The target is the Flp pilus-assembly TadG-like N-terminal domain-containing protein from Micromonospora.

Target sequence: MLAVTALTLVGCADGIDRGRRDARDAALADAQRYVRDAEVAAISRGDLGDGSVRYLRGRLAEAGAQVLGSGSVPGMAEAGPVVGWVDAALTRSSTNTVWAEGATVTTCVRFEVSWSDRAGARYVYHVKDCPADLSPAATP

Starting minibinder: VNPEYFLTEAEIEAMTREELEDRLFRMYRALRRGEPVDADSMAFIKRQLVEKYPDFILDEFWRRRR

Modelled complex:
């Protein structure tokens, strides 16, 4: 009796945790894809002026992401490695399975772009805490 | 889908510099035409060129080929 119950509870808990991990992993896979798309699309520093954040913002918006903010670093584009950033909330769902219900998870990500003549545009990203007042307005 | 635009890392690592440069340019042109192109392959080709060839400068590569 107890052993069967314990196995059942472990199975259910693992399925729920897997659902949340799969949804987060989907968001990170998409973040990596957006980085790659942005890097290969930019072939000159001029493509990165105020357009570097506009391009990535547009790509994210088309993908249904909630853009939380963005900015360019004037003067830093001439002197420093990072020329812009975009913060976005990526909401993804995992697929229902016979073992677990799907989960919906919001992952917040900061994208940063830098430029060098040698290597071109480089986008990197990192996960960050979502703002406490994250609006559900992008998710009707 | 053109298989020339969807390469594995092993295939890219085996290419010469001239082959990498030619492939990158053709993939970019295909991308501009709206054809399916693997961005992971393009990004990896770009990184191979920059990392393996100290005198390679991507900005100059693009300027010469516009």
């Amino acid at each position: 009796m107890l052993a069967v119950t314990a196995l059942t509870l472990v199975g259910c808990a693992d399925g729920i945790d897997r659902g949340r991990r799969d949804a987060r992993d989907a968001a990170l896979a998409d973040a990596q894809r957006y980085v790659r798309d942005a890097e290969v699309a930019a072939i000159s520093r001029g493509d990165l002026g105020d357009g570097s954040v506009r391009y990535l913002r547009g790509r994210l918006a088309e993908a249904g992401a909630q853009v939380l903010g963005s900015g360019s670093v004037p003067g830093m584009a001439e002197a420093g490695p990072v020329v812009g950033w975009v913060d976005a909330a990526l909401t993804r769902s995992s697929t229902n399975t016979v073992w677990a219900e799907g989960a919906t998870v919001t992952t917040c990500v900061r994208f940063e772009v830098s430029w060098s003549d040698r290597a071109g545009a480089r986008y990197v990203y990192h996960v960050k805490d979502c703002p406490a007042d994250l609006s559900p307005a992008a998710t009707p | 889908v053109n298989p020339e635009y969807f390469l594995t890392e092993a295939e890219i690592e085996a290419m010469t510099r001239e082959e990498l440069e030619d492939r990158l340019f053709r993939m970019y042109r295909a991308l501009r035409r709206g054809e399916p192109v693997d961005a992971d392959s393009m990004a990896f080709i770009k990184r191979q060129l920059v990392e393996k060839y100290p005198d390679f400068i991507l900005d100059e590569f693009w300027r010469r080929r516009r």

All structures and binding effects here are computed predictions, and none was measured.

## Trial 1

F56L/L58Q greatly reduces predicted binding relative to the starting design, our first reference. In that design, the backbone of binder loop residue F56 hydrogen-bonds to target R118. L58, in helix 4, pairs its backbone with target D117 and R118 and rests against A119. The variant has no reliable placement, perhaps because polar glutamine suits that small hydrophobic surface poorly.

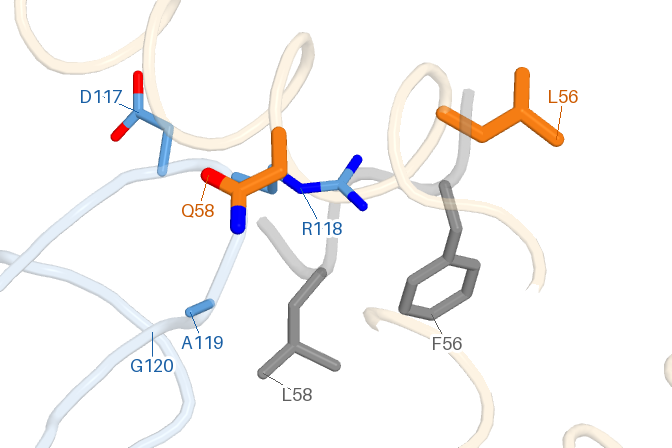
L58Q/F56L overlaid on the earlier pose near target D117 to G120, with old side chains gray, new ones orange and target residues blue. Dashes in these pictures mark polar contacts in a single prediction; the text counts only contacts that most of the models share.

## Trial 2

A43G/R47A/F56Y/I57L is predicted to weaken binding. In the reference, helix 3 sets A43 against target R36 and brings R47 near that same positive charge, while loop residues F56 and I57 meet target R118. Removing the repulsion ought to help, but glycine may loosen the helix. With no dependable model of the complex, the cause stays open.

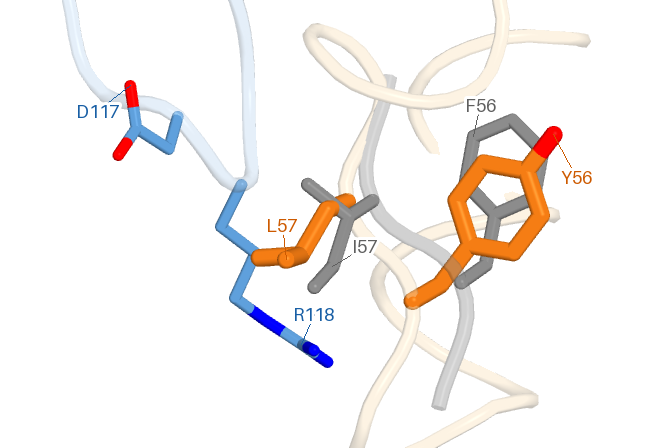
I57L/F56Y beside target D117 and R118.

## Trial 3

With P54I/D55R, predicted binding falls sharply. The binder's P54 backbone hydrogen-bonds to target R118, which its D55 only grazes. The variant does not dock convincingly. Losing proline may relax the loop, and the new arginine could repel R118.

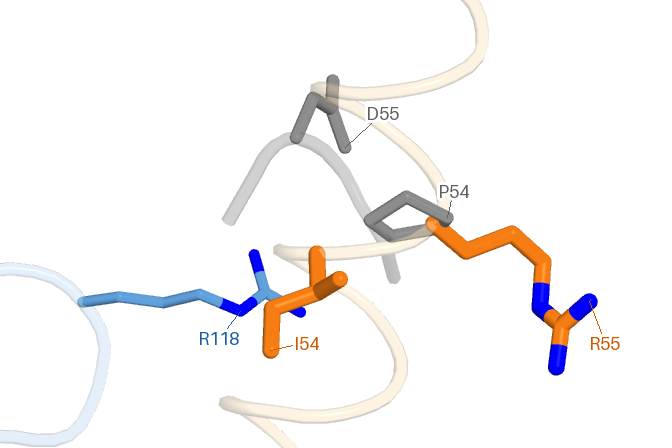
P54I/D55R superimposed on the earlier pose at target R118.

## Trial 4

A39L alone reduces predicted binding. The alanine, in binder helix 3, lies against R36 and V40 of a target helix. Leucine could offer more hydrophobic surface, yet the variant's position is uncertain, and the contacts do not explain the loss.

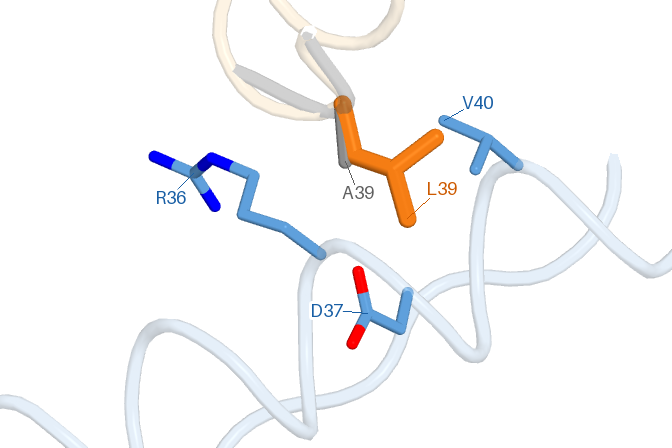
A39L laid onto the earlier pose near target R36, D37 and V40.

## Trial 5

A43L/K46R is predicted to strengthen binding and becomes the reference. Both positions are in helix 3. Where alanine met only target R36, L43 also reaches V40. Lysine hydrogen-bonded to the backbone of target A121, and R46 extends this to E39 and A119, as suits a guanidinium group with several donors. Binder D40 also settles against R36, and R47 no longer crowds that charge. Either swap, or both, could account for the gain.

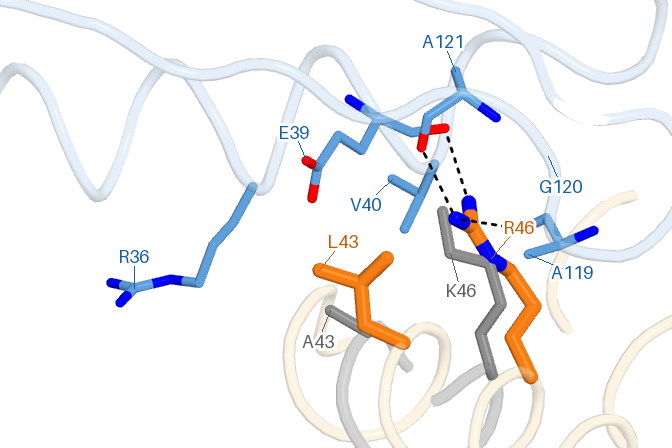
K46R/A43L with target R36, E39, V40 and A119 to A121.

## Trial 6

V50W/P54S/W62I/R66T weakens predicted binding severely, and no credible complex emerges. In the reference, binder V50 nestles against target R118 and A119, P54 bonds to R118 through its backbone, and W62 in helix 4 covers target I43. Terminal R66 has no stable partner. Tryptophan may be too bulky at 50, and isoleucine too small at 62.

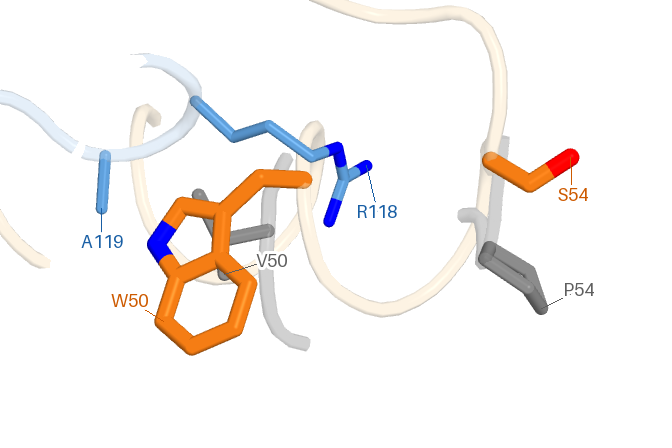
V50W/P54S next to target R118 and A119.

## Trial 7

Predicted binding is greatly reduced by L43E/R46E, which leaves the binder without a clear docking position. Glutamate cannot match L43's hydrophobic contact with target V40, or donate R46's hydrogen bonds to the target backbone. Both new charges would also lie near target E39, probably adding repulsion.

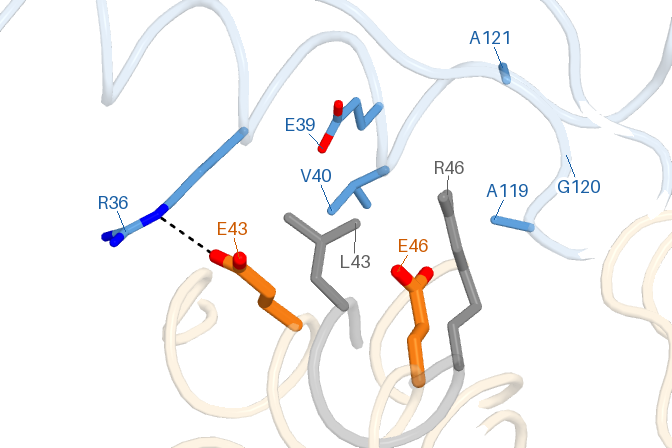
R46E/L43E among target R36, E39, V40 and A119 to A121.

## Trial 8

A39Y/D40Q/L43K/W62L is predicted to weaken binding substantially. Binder Y39 touches target D37 and V40 instead of R36 and V40, and Q40 replaces the salt bridge to R36 with a hydrogen bond. K43 gives up leucine's packing for a salt bridge to target E39, while L62 still meets target I43. Binder R46 loses its bond to A121. The new salt bridge apparently cannot repay these losses.

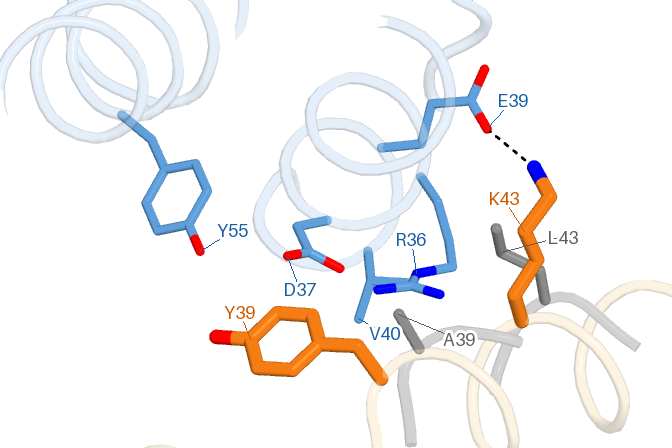
A39Y/L43K facing target R36, D37, E39, V40 and Y55.

## Trial 9

L43A/V50A/I57D/L58F brings a large drop in predicted binding, with no trustworthy pose. The alanines trim binder side chains that covered target V40 and A119. Aspartate at 57 puts a negative charge where isoleucine touched target D117, and phenylalanine may crowd the backbone pairing at 58. Any of these could contribute.

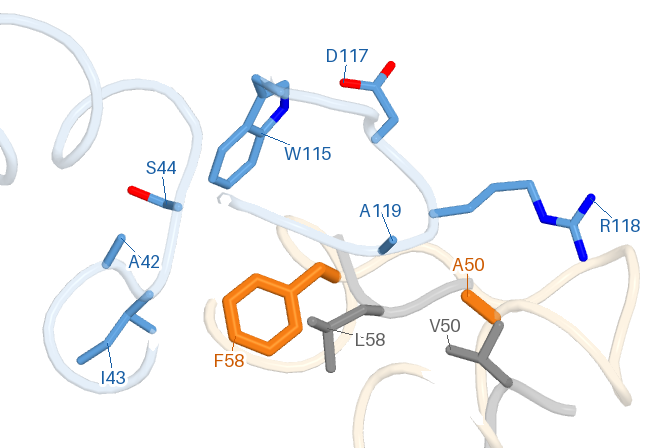
L58F/V50A near target residues including I43, W115 and D117 to A119.

## Trial 10

For A39G/D40G/F56H/L58V, predicted binding is much reduced. Adjacent glycines could destabilize helix 3, and they remove both the packing on target V40 at position 39 and the D40 salt bridge to target R36. The other swaps alter residues whose backbones bond to target R118. The complex is too uncertain to judge them separately.

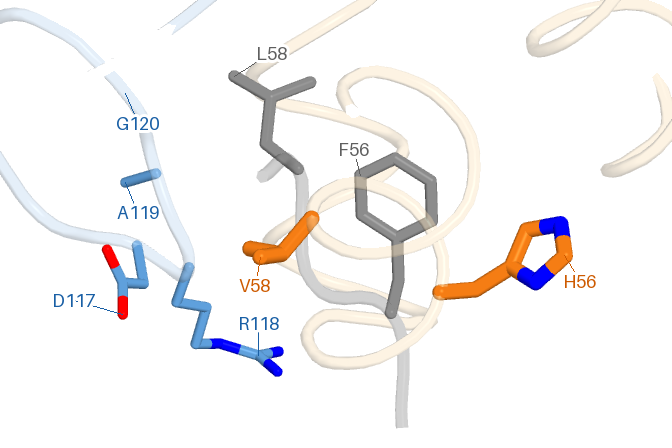
L58V/F56H placed on the earlier pose beside target D117 to G120.

## Trial 11

L31F improves predicted binding and is carried forward. Leucine in binder helix 2 touched only target V40, whereas phenylalanine also reaches A41 and Y55. As a lone swap it earns the credit, probably because the broad ring covers more of this hydrophobic patch.

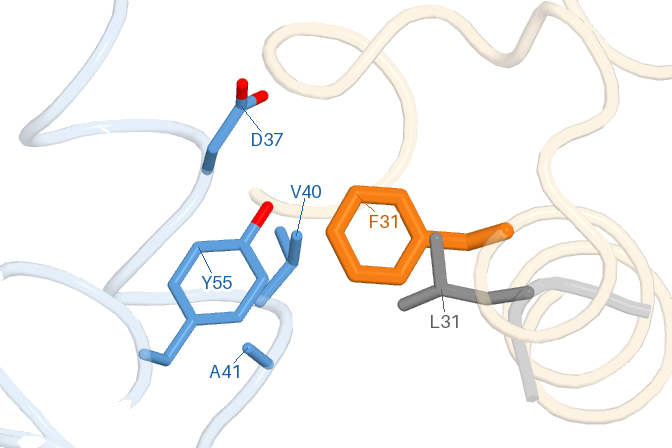
L31F with target D37, V40, A41 and Y55.

## Trial 12

A39L, now on the reference containing F31, L43 and R46, is predicted to weaken binding markedly. The binder's alanine still sits against target R36 and V40, and the leucine variant again lacks a reliable placement. The earlier gains do not rescue it, for reasons the contacts leave unclear.

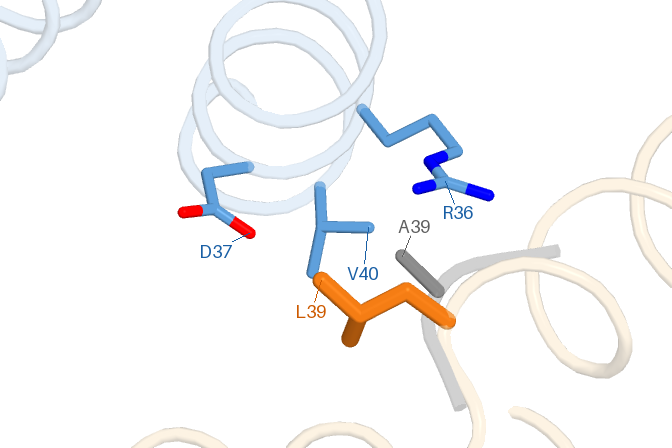
A39L beside target R36, D37 and V40.

## Trial 13

D59N/R66G leaves predicted binding essentially unchanged, so the reference stays. In helix 4, N59 keeps the backbone pairing with target D117, replaces charge repulsion with a hydrogen bond and touches target G46. G66 loses arginine's glancing contact with target I43 and S44. Elsewhere, binder Y28 gains a hydrogen bond to S44 and M42 reaches I43, but R46 loses its bond to target E39. These changes may simply cancel.

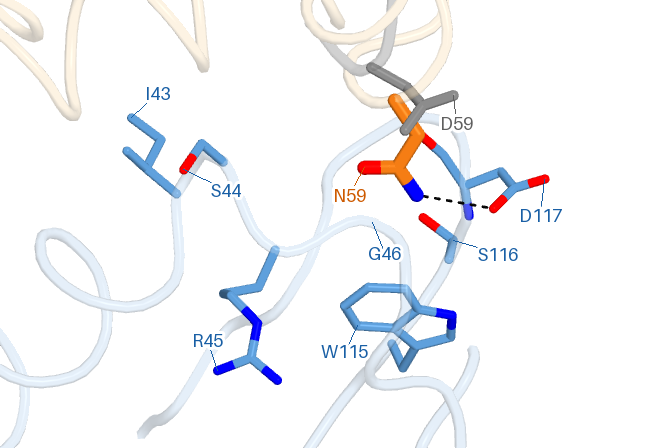
D59N with target I43 to G46 and W115 to D117.

## Trial 14

L43F/F56G strongly reduces predicted binding, and the docking becomes uncertain. Binder L43 fits against target R36, E39 and V40, where a rigid ring may be awkward. F56 bonds to target R118 through its backbone, which glycine retains, but added flexibility could disturb the loop's shape.

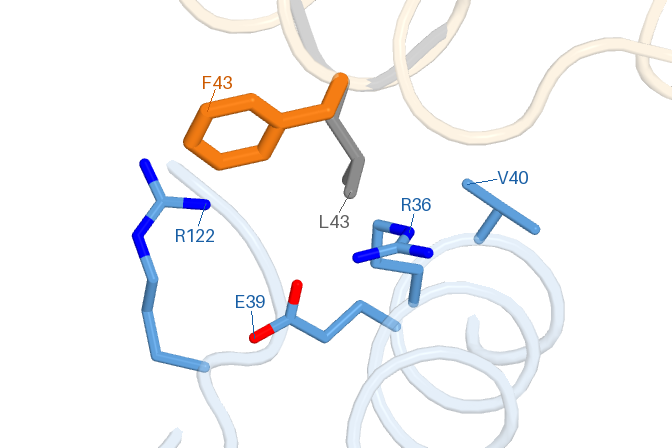
L43F overlaid on the earlier pose near target R36, E39, V40 and R122.

## Trial 15

After E11A, predicted binding is about the same, and the swap is not kept. Neither side chain at this helix 1 position makes a lasting contact with the target, which likely explains the indifference.

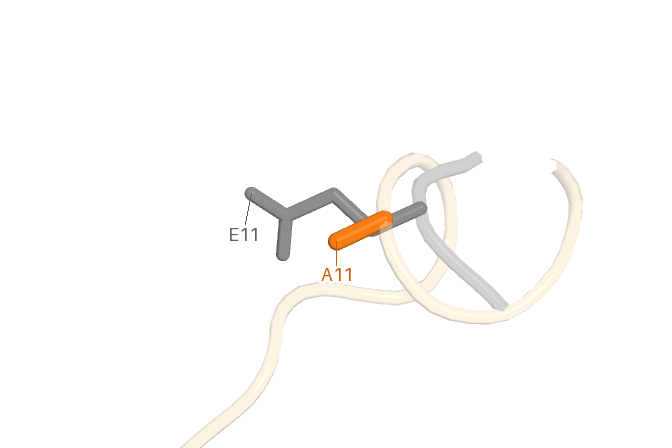
E11A, with no target residue close enough to draw.

## Trial 16

D40S/R46K/Y53D/L58Y is predicted to weaken binding greatly and yields no convincing complex. Serine forfeits the salt bridge to target R36, and lysine offers the target backbone a narrower spread of donors than arginine. Loop residue Y53 and helix residue L58 both engage target R118 through their backbones, so aspartate and tyrosine might act by shifting the main chain.

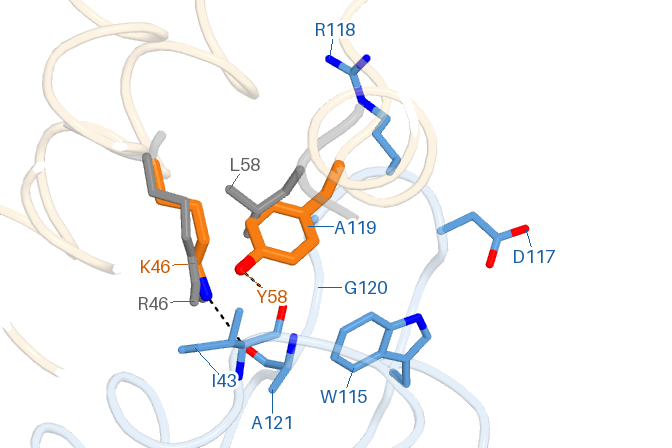
L58Y/R46K near target I43, W115 and D117 to A121.

## Trial 17

Predicted binding drops steeply with R46M/F56M. Methionine is long, but cannot supply binder R46's hydrogen bonds to the backbone of target E39, A119 and A121. That is a plausible cause, although the loop swap beside target R118 may share the blame, and no firm pose is available to settle it.

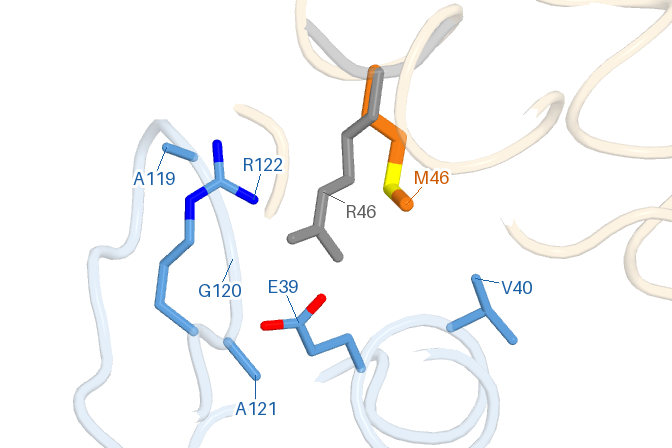
R46M superimposed on the earlier pose by target E39, V40 and A119 to R122.

## Trial 18

M42K/R46F also leaves predicted binding far weaker, with the binder's placement unresolved. Lysine brings a charge to where M42, in helix 3, leans on hydrophobic target V40. Phenylalanine, like glutamate and methionine before it, removes the side-chain donors at binder position 46, which suggests that they matter.

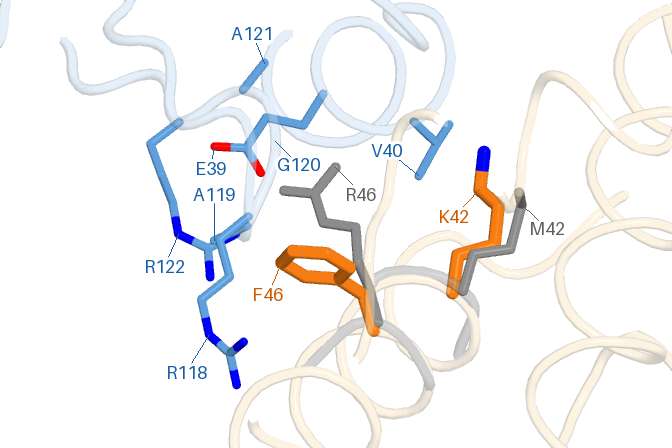
R46F/M42K laid onto the earlier pose near target E39, V40 and R118 to R122.

## Trial 19

With A39L/M42Q/I57S/L58V, predicted binding is improved, and this becomes the reference. Binder L39 adds target D37 to alanine's contacts with R36 and V40, and Q42 still rests on V40. S57 exchanges isoleucine's packing on target D117 and R118 for a hydrogen bond to the D117 backbone. V58 preserves the backbone pairing and now touches R118 and G120 as well as A119. Binder Y28 also gains contact with V40.

A39L twice reduced predicted binding alone, and L58V belonged to an unfavorable set. Their effects seem to depend on their neighbors, and no single swap can be credited.

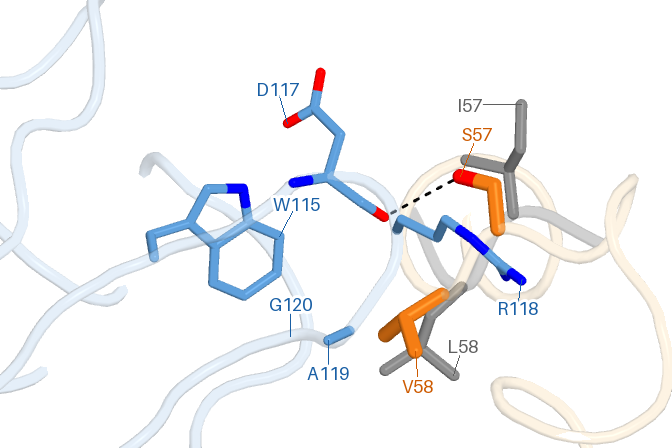
L58V/I57S against target W115 and D117 to G120.

## The final design

The best design overall carries L31F/A39L/M42Q/A43L/K46R/I57S/L58V. Its predicted binding is much stronger than the starting design's, and its interface is modelled with confidence.

Final sequence: VNPEYFLTEAEIEAMTREELEDRLFRMYRAFRRGEPVDLDSQLFIRRQLVEKYPDFSVDEFWRRRR

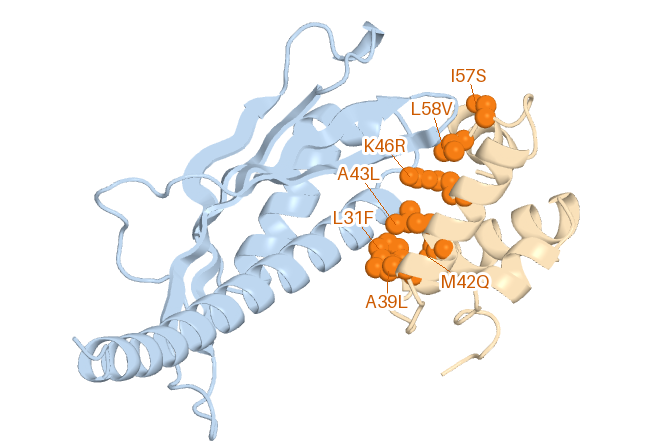
The final complex, with the target pale blue, the binder pale orange and side chains that differ from the start as orange spheres.

## What this target wants

The predictions favor hydrophobic cover over target V40, A41 and I43. The clearest case is an aromatic ring at binder position 31, supported by Y28, L43 and W62. Leucine at 39 is favored only together with Q42, S57 and V58. Beside this patch, binder D40 supplies an acidic partner for target R36.

At the target's D117 to A121 segment, the predictions favor backbone hydrogen bonding. Binder position 46 does best with arginine, reaching A119 and A121. The backbones of binder V50, Y53 and F56 hold target R118, while S57, V58 and D59 engage D117. Compact side chains suit 50, and aliphatic ones suit 58.

The models argue against charge at binder position 43, loss of donors at 46, large aromatics at 50 or 58, and glycine in helix 3 or the following loop. These warnings come from combined swaps, so each remains an inference.